Single substitutions in a minibinder for a MoaD/ThiS family protein

The target is a MoaD/ThiS family protein from a Chloroflexota bacterium, or possibly one domain of it: MRSRWSLRGDLVRYFDGGDDLRSPEVHMERSMALVFIPALMRPRTGGKDRVEVEGRTLRQVIENLDQMFPGMKALIVTDGGLSPGVALAVNGEPTEEGLLMDVPEGAEVQILPAIGGG

The starting design is a minibinder of 91 residues: PSFKEALDIIMRLLSDYVPGPAGFEEFKAQGEATISKLKGKNRKILKKAFEDALKILKKALGKKESKEEKRKNNRRLERIFREARRAAAAQ

The site on the target is made mostly of loops, with a few helical residues. Binder helix 1 meets target Thr57, Arg59, Gln60 and Lys73 and lies against target Asp79 and Gly80. Binder helix 4 faces an acidic stretch that includes target Glu93, Glu96, Glu97 and Asp102. Both helices touch the hydrophobic side chain of target Leu100.

All structures and binding outcomes described here come from computation, not from measurement. Each mutant is made from the best design so far and compared with it. Target residues are always marked as such, and all others belong to the binder.

1. Problem: Glu26, in helix 2, has no lasting contact with the target. What does Glu26Tyr do? Solution: Predicted binding is greatly reduced, and the mutant cannot be placed reliably on the target. Interface contacts do not explain this, although trading a charged side chain for an aromatic ring might disturb the binder's own fold. Glu26 stays.

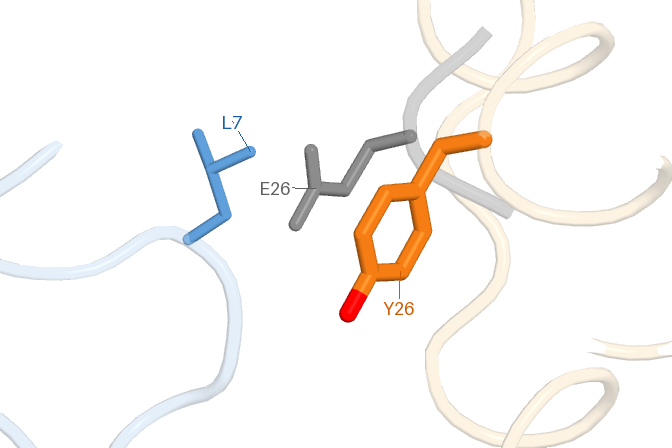
Glu26Tyr is shown with target Leu7, with the old side chain in gray, the new one in orange and the target residue in blue. In every panel, a dashed line is a polar contact in that particular model; the text goes by what most predictions agree on, which may be fewer bonds.

2. Problem: Pro21 lies in a loop and does not consistently touch the target. How does Pro21Glu fare? Solution: Predicted binding is essentially unchanged, and the substitution is not kept. The glutamate finds no regular partner either, which probably explains why the added charge makes so little difference.

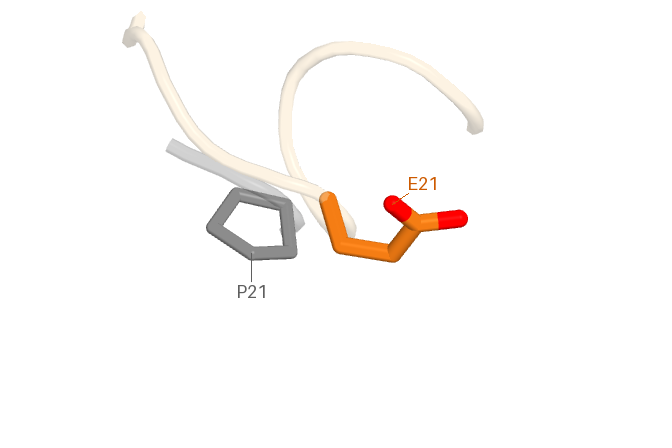
Pro21Glu is shown with no target residue near enough to draw.

3. Problem: Asn74, in helix 4, hydrogen-bonds to target Glu97 and rests against both it and target Leu100. What follows from Asn74Leu? Solution: The mutant scores far below the starting design and is dropped. No dependable bound arrangement emerges. Leucine is similar in size to asparagine, but its side chain cannot hydrogen-bond, which suggests that the polar amide matters here.

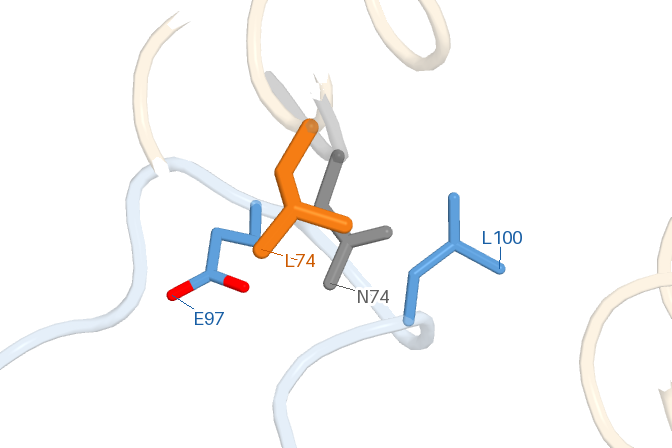
Asn74Leu is laid onto the earlier design's pose, beside target Glu97 and Leu100.

4. Problem: Met11, in helix 1, lies against target Gly80 and Leu100. What is the effect of Met11Leu? Solution: This mutant is expected to be a much weaker binder, so Met11 remains. Its position on the target is uncertain. Both residues are hydrophobic, so shape is the likely cause: branched leucine may not fit where slender, flexible methionine does.

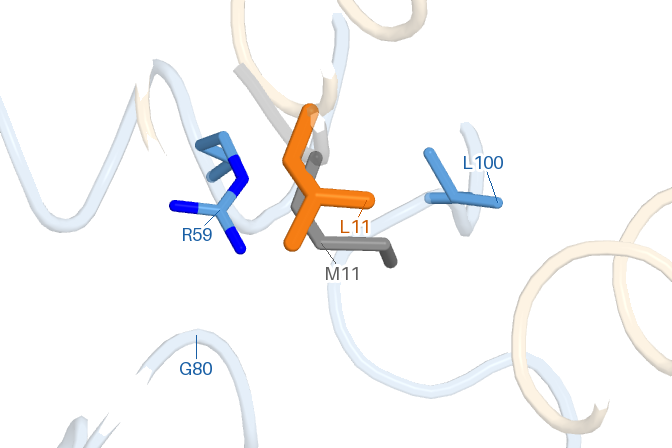
Met11Leu appears with target Arg59, Gly80 and Leu100.

5. Problem: Glu78, in helix 4, touches target Glu97 and Gly98. What happens when Glu78Asp shortens it by one carbon? Solution: Predicted binding is improved, and this mutant becomes the best design so far. Asp78 still touches target Glu97 but no longer target Gly98. The charge is the same, so the shorter side chain may simply sit more comfortably against this loop.

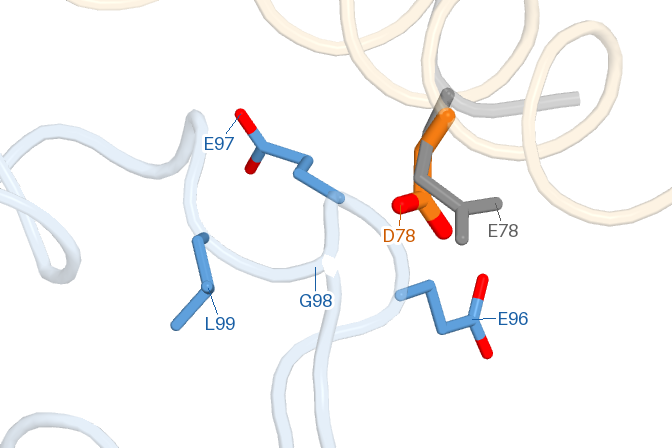
Glu78Asp appears with target Glu96, Glu97, Gly98 and Leu99.

6. Problem: Arg12, in helix 1, forms a salt bridge with target Glu63, but it also leans on target Arg59 and lies near target Lys73, both positive like itself. How does Arg12Tyr compare? Solution: It scores below the best design so far and is set aside. Tyr12 still touches target Arg59, but the salt bridge is gone and the binder shifts. Relieving the like-charge pairings apparently does not make up for losing arginine's reach and charge.

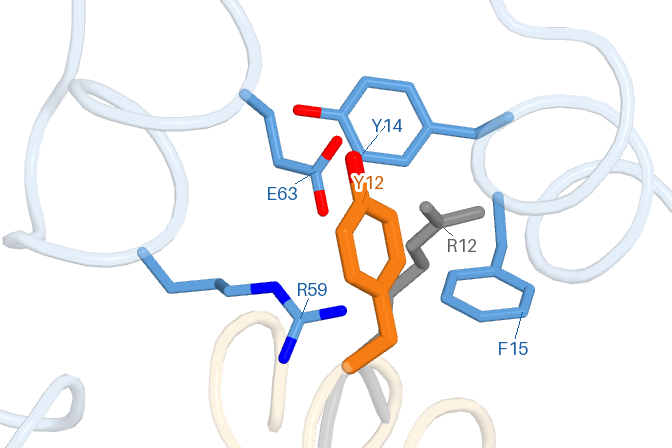
Arg12Tyr is shown with target Tyr14, Phe15, Arg59 and Glu63, with the old binder laid onto the new pose.

7. Problem: Arg71, in helix 4, rests against target Glu97. What comes of Arg71His? Solution: Predicted binding is reduced, so Arg71 stays. His71 keeps the contact and even adds a hydrogen bond to target Glu97, so the contacts alone do not explain the loss. A short, mostly neutral side chain may suit this acidic stretch less well than a long, positive one.

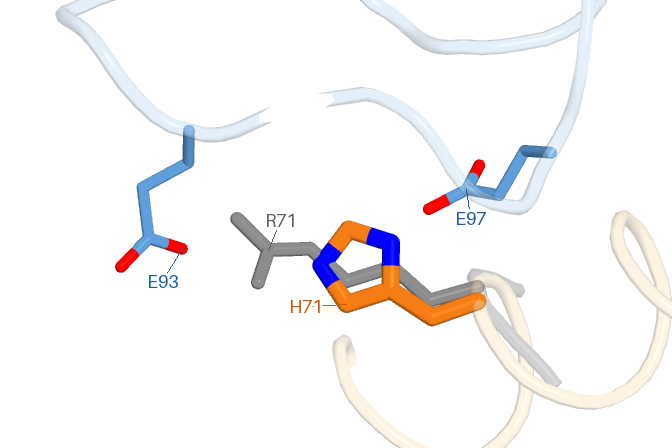
Arg71His is drawn beside target Glu93 and Glu97.

8. Problem: Met11 still touches target Gly80 and Leu100. What does Met11Val do? Solution: The mutant scores far below the best design so far and is discarded. Val11 reaches target Gly80 but not target Leu100, and the binder settles in a different position. Together with the leucine result, this suggests that a shorter, branched hydrophobic side chain fits poorly here.

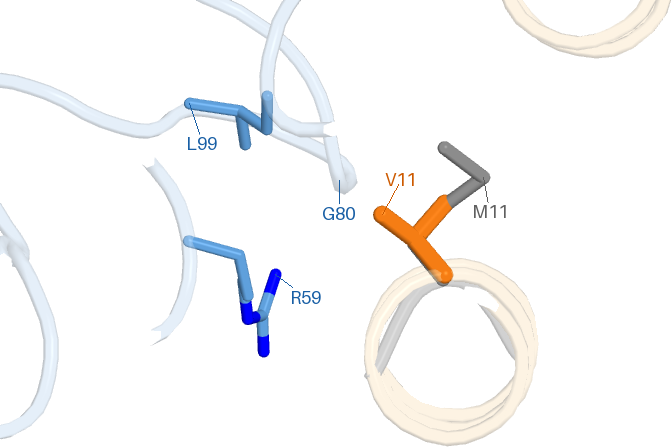
Met11Val is shown with target Arg59, Gly80 and Leu99, with the old binder laid onto the new pose.

9. Problem: Leu7, in helix 1, sits against target Asp79. How does Leu7Tyr fare? Solution: A weaker binder is expected, and Leu7 is retained. Tyr7 touches target Gly80 instead, and the binder moves. Asp8 loses its salt bridge with target Arg59, Arg12 draws away from that same residue, and Met11 leaves target Gly80. The larger ring probably pushes helix 1 out of place.

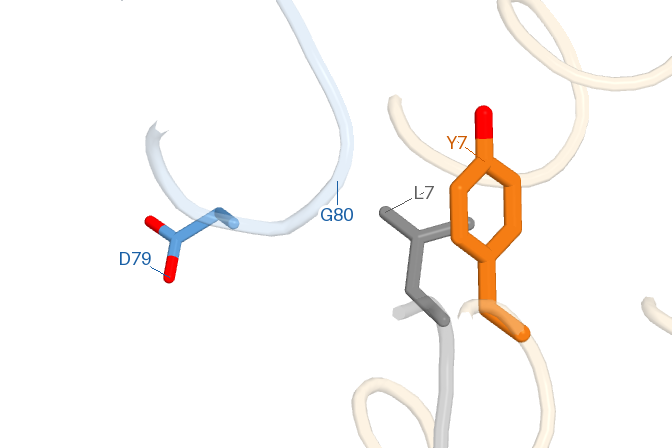
Leu7Tyr is drawn beside target Asp79 and Gly80.

10. Problem: Met11Gln puts a polar side chain where methionine meets target Gly80 and Leu100. What is the result? Solution: The mutant scores about level with the best design so far, which keeps Met11. Gln11 touches target Gly80 and hydrogen-bonds to its backbone but misses target Leu100. Leu7 also loses contact with target Asp79, and Arg12 stops leaning on target Arg59. Glutamine resembles methionine in length and flexibility, so shape seems to count for more here than hydrophobicity, and the new bond may offset the losses.

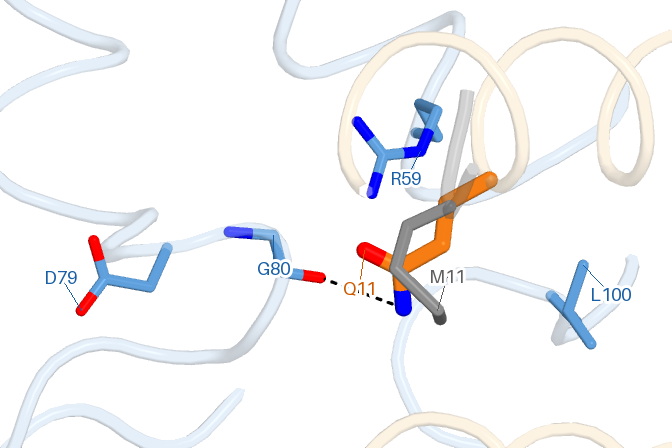
Met11Gln appears with target Arg59, Asp79, Gly80 and Leu100.

11. Problem: Pro21 still has no regular contact with the target. What does Pro21Glu do in the design that carries Asp78? Solution: Predicted binding is improved, and Glu21 joins Asp78 in the best design so far. The glutamate again has no consistent partner, so contacts explain neither the gain nor the difference from mutant 2. A change in loop flexibility or long-range attraction is possible.

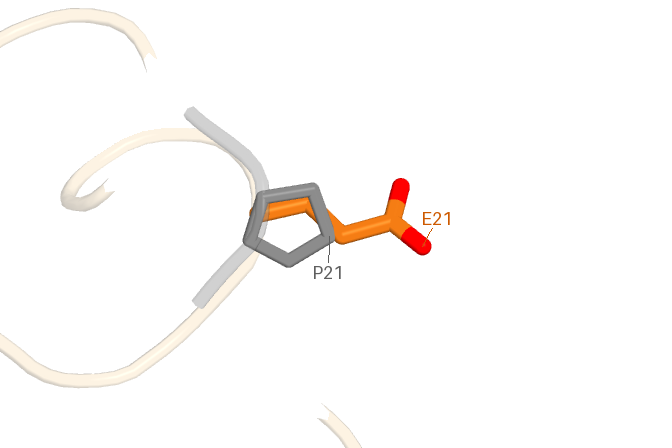
Pro21Glu appears without target residues, none being close enough to draw.

12. Problem: Asp78 touches target Glu97. What happens when Asp78Asn keeps its size but removes its charge? Solution: Predicted binding is sharply reduced, and Asp78 stays. Asn78 keeps the contact and adds a hydrogen bond to the backbone of target Glu96, while Asn74 loses one to the backbone of target Leu100. The new bond may hold the target loop in a less favorable arrangement. Of the three residues tried, the short acid does best despite its acidic surroundings.

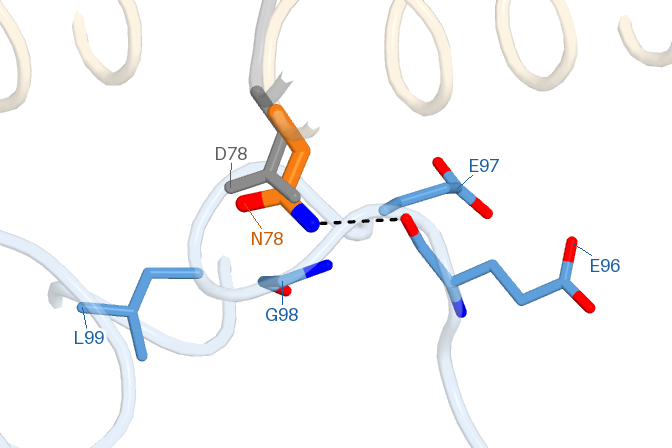
Asp78Asn is drawn with target Glu96, Glu97, Gly98 and Leu99.

13. Problem: Arg12 leans on target Arg59, close to the positive charges of that residue and target Lys73. What does reversing its charge with Arg12Glu do? Solution: The mutant is expected to be a weaker binder and is not kept. Glu12 still touches target Arg59 but now lies near the negative target Glu63. The target has both charges here, so the reversal seems to exchange one repulsion for another. As with tyrosine, any attraction to target Glu63 is forfeited.

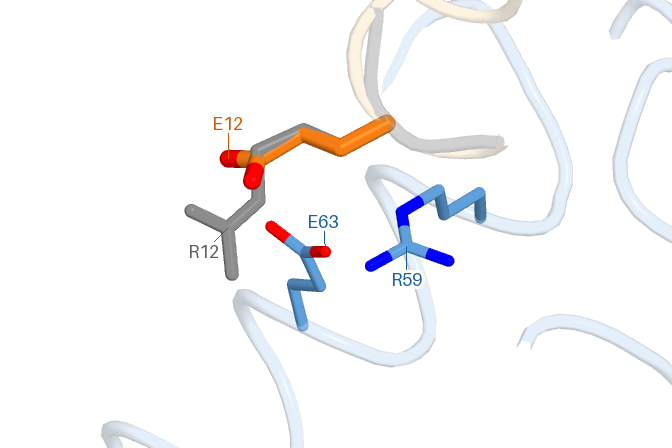
Arg12Glu is shown with target Arg59 and Glu63, with the old binder laid onto the new pose.

14. Problem: Ser15, in helix 1, hydrogen-bonds to target Thr57 and touches target Arg59. How does Ser15Asp compare? Solution: It scores far below the best design so far, so Ser15 remains. Asp15 touches target Arg59, but the hydrogen bond is gone and the binder shifts, parting Arg12 from target Arg59 and Leu14 from target Leu100. A small hydroxyl probably fits where a larger, charged group cannot, even beside an arginine.

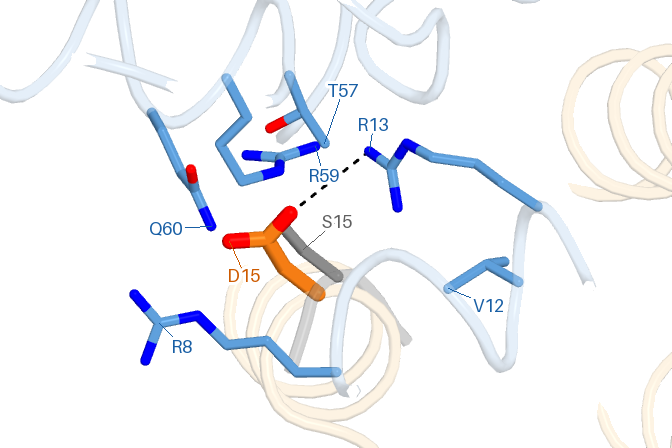
Ser15Asp is shown with target residues including Thr57, Arg59 and Gln60, with the old binder laid onto the new pose.

15. Problem: Asn74 touches target Glu97 and Leu100, hydrogen-bonding to the first and to the backbone of the second. What comes of Asn74Tyr? Solution: A far weaker binder is expected, and Asn74 is kept. The mutant has no trustworthy placement on the target. The ring is probably too bulky and, like leucine, cannot reproduce the amide's hydrogen bonds.

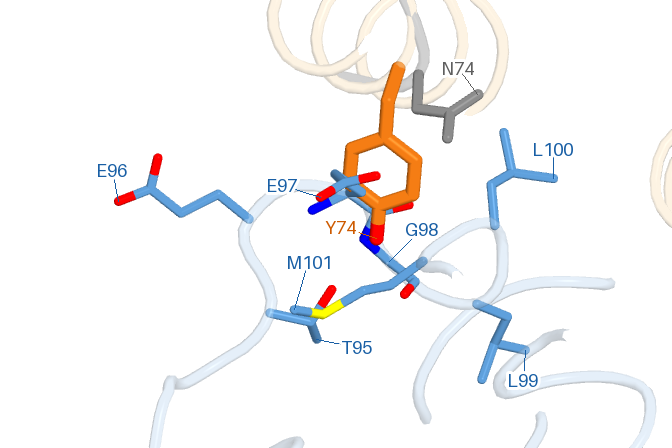
Asn74Tyr is laid onto the earlier design's pose, beside target residues Thr95 through Met101.

16. Problem: Leu7 lies against the acidic target Asp79. What is the effect of Leu7Lys? Solution: Predicted binding is greatly reduced, and the substitution is dropped. Lys7 hydrogen-bonds to the backbone of target Asp79 without forming a salt bridge. Met11 loses target Gly80, Leu14 loses target Leu100, and Asn74 loses its bond to the backbone of target Leu100. As with tyrosine, replacing this leucine appears to unsettle contacts well beyond its own.

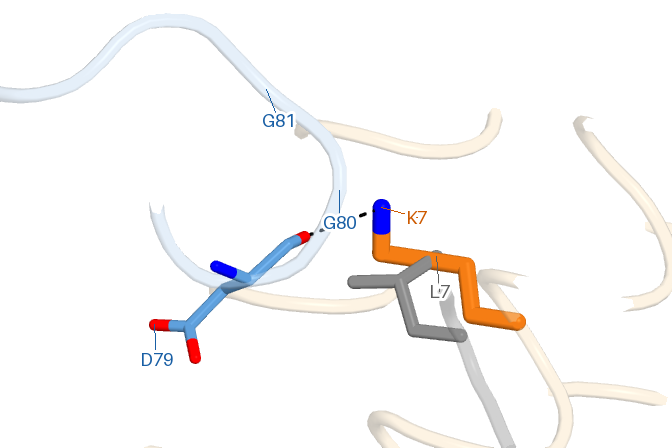
Leu7Lys appears with target Asp79, Gly80 and Gly81.

17. Problem: Lys4, near the start of helix 1, also touches target Asp79. What does Lys4Glu do? Solution: Predicted binding is about the same, and Lys4 stays. Glu4 keeps the contact, although it brings a negative charge close to target Asp79. The lysine has no salt bridge to lose, which may be why charge matters little here.

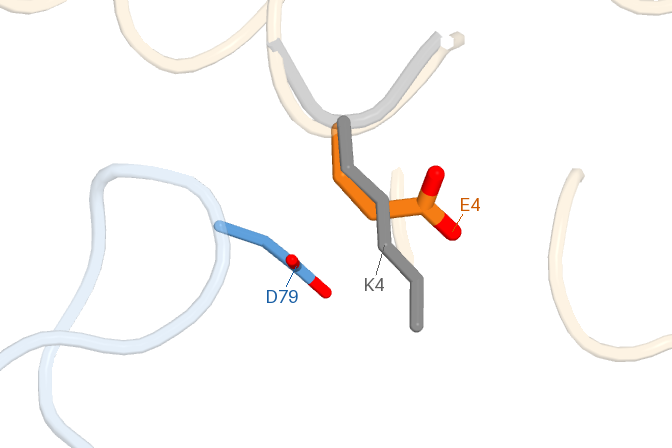
Lys4Glu is drawn beside target Asp79.

18. Problem: Pro19, in helix 1, makes no sustained contact with the target. How does Pro19Ala fare? Solution: The mutant scores above the best design so far and takes its place. Ala19 only grazes target Arg56, Thr57 and Gln60, but Glu21 gains a salt bridge with target Arg56 and a hydrogen bond to target Gln60. Meanwhile Met11 loses target Leu100, and Arg12 no longer leans on target Arg59. Removing the rigid proline probably lets the adjoining loop bring Glu21 to the target, outweighing those losses.

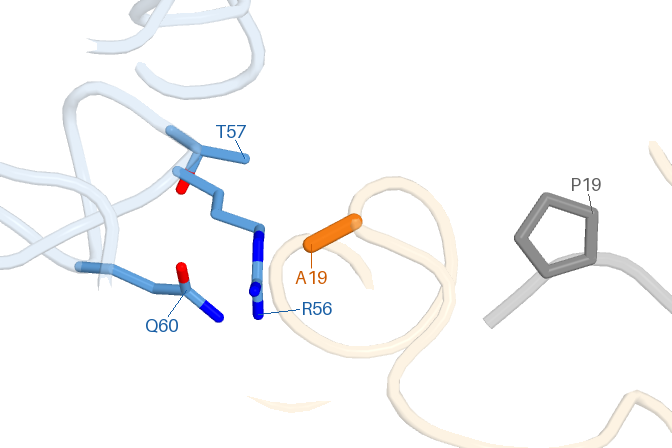
Pro19Ala is shown with target Arg56, Thr57 and Gln60, with the old binder laid onto the new pose.

19. Problem: Arg71 now forms salt bridges with target Glu93 and Glu97 and rests against the latter. What follows from Arg71Lys? Solution: Predicted binding is essentially unchanged, so Arg71 is retained. Lys71 still touches target Glu97 but pairs with target Glu93 and Glu96, and Arg75 gains a salt bridge with target Glu96. Set beside the histidine result, this suggests that either long, positive side chain can find partners among these glutamates.

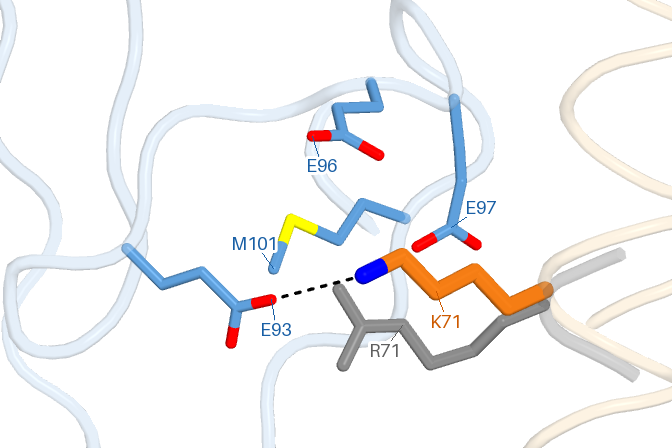
Arg71Lys appears with target Glu93, Glu96, Glu97 and Met101.

The best design overall is mutant 18, which carries Pro19Ala, Pro21Glu and Glu78Asp. It scores far above the starting design, and its interface is predicted with confidence.

Its sequence is: PSFKEALDIIMRLLSDYVAGEAGFEEFKAQGEATISKLKGKNRKILKKAFEDALKILKKALGKKESKEEKRKNNRRLDRIFREARRAAAAQ

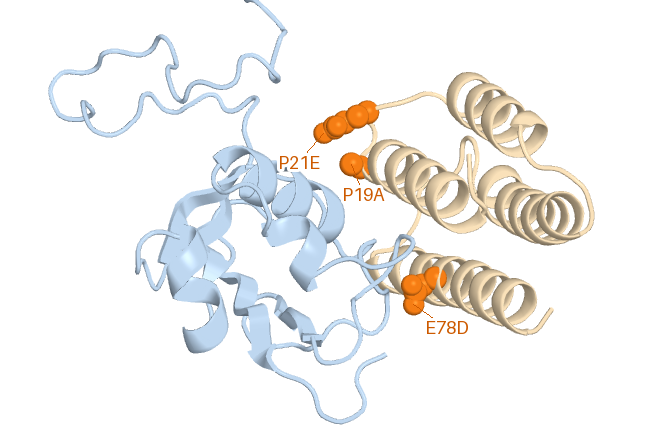
The whole final complex is shown with the target in pale blue, the binder in pale orange and the side chains that differ from the start as orange spheres.

The predictions favor a binder that holds this target with two helices and a loop. On helix 1, Asp8 pairs with target Arg59 and Lys73, Asp16 hydrogen-bonds to target Gln60, and Leu14 covers target Leu100, although none of these is varied here. Among the tested positions, the preference is for leucine at 7 against target Asp79, a long, flexible methionine or glutamine at 11 against target Gly80, arginine at 12, and a small hydroxyl at 15 for target Thr57. Position 4 tolerates either charge. In the loop, Glu21 reaches target Arg56 and Gln60 once position 19 is alanine.

On helix 4, the predictions favor arginine or lysine at 71 for the target's glutamates, asparagine at 74 to bond with target Glu97 and the backbone of target Leu100, and aspartate at 78 against target Glu97. The untested Lys70 and Leu77 add a salt bridge with target Asp102 and hydrophobic contact with target Leu100, respectively.

The predictions disfavor tyrosine or lysine at 7, leucine or valine at 11, tyrosine or glutamate at 12, aspartate at 15, histidine at 71, leucine or tyrosine at 74, and asparagine at 78. Tyrosine at 26 also fares badly, though it replaces no interface contact. A new hydrogen bond or an apparent charge match is not enough by itself, and side chains that preserve the seating of both helices are generally expected to bind this target better.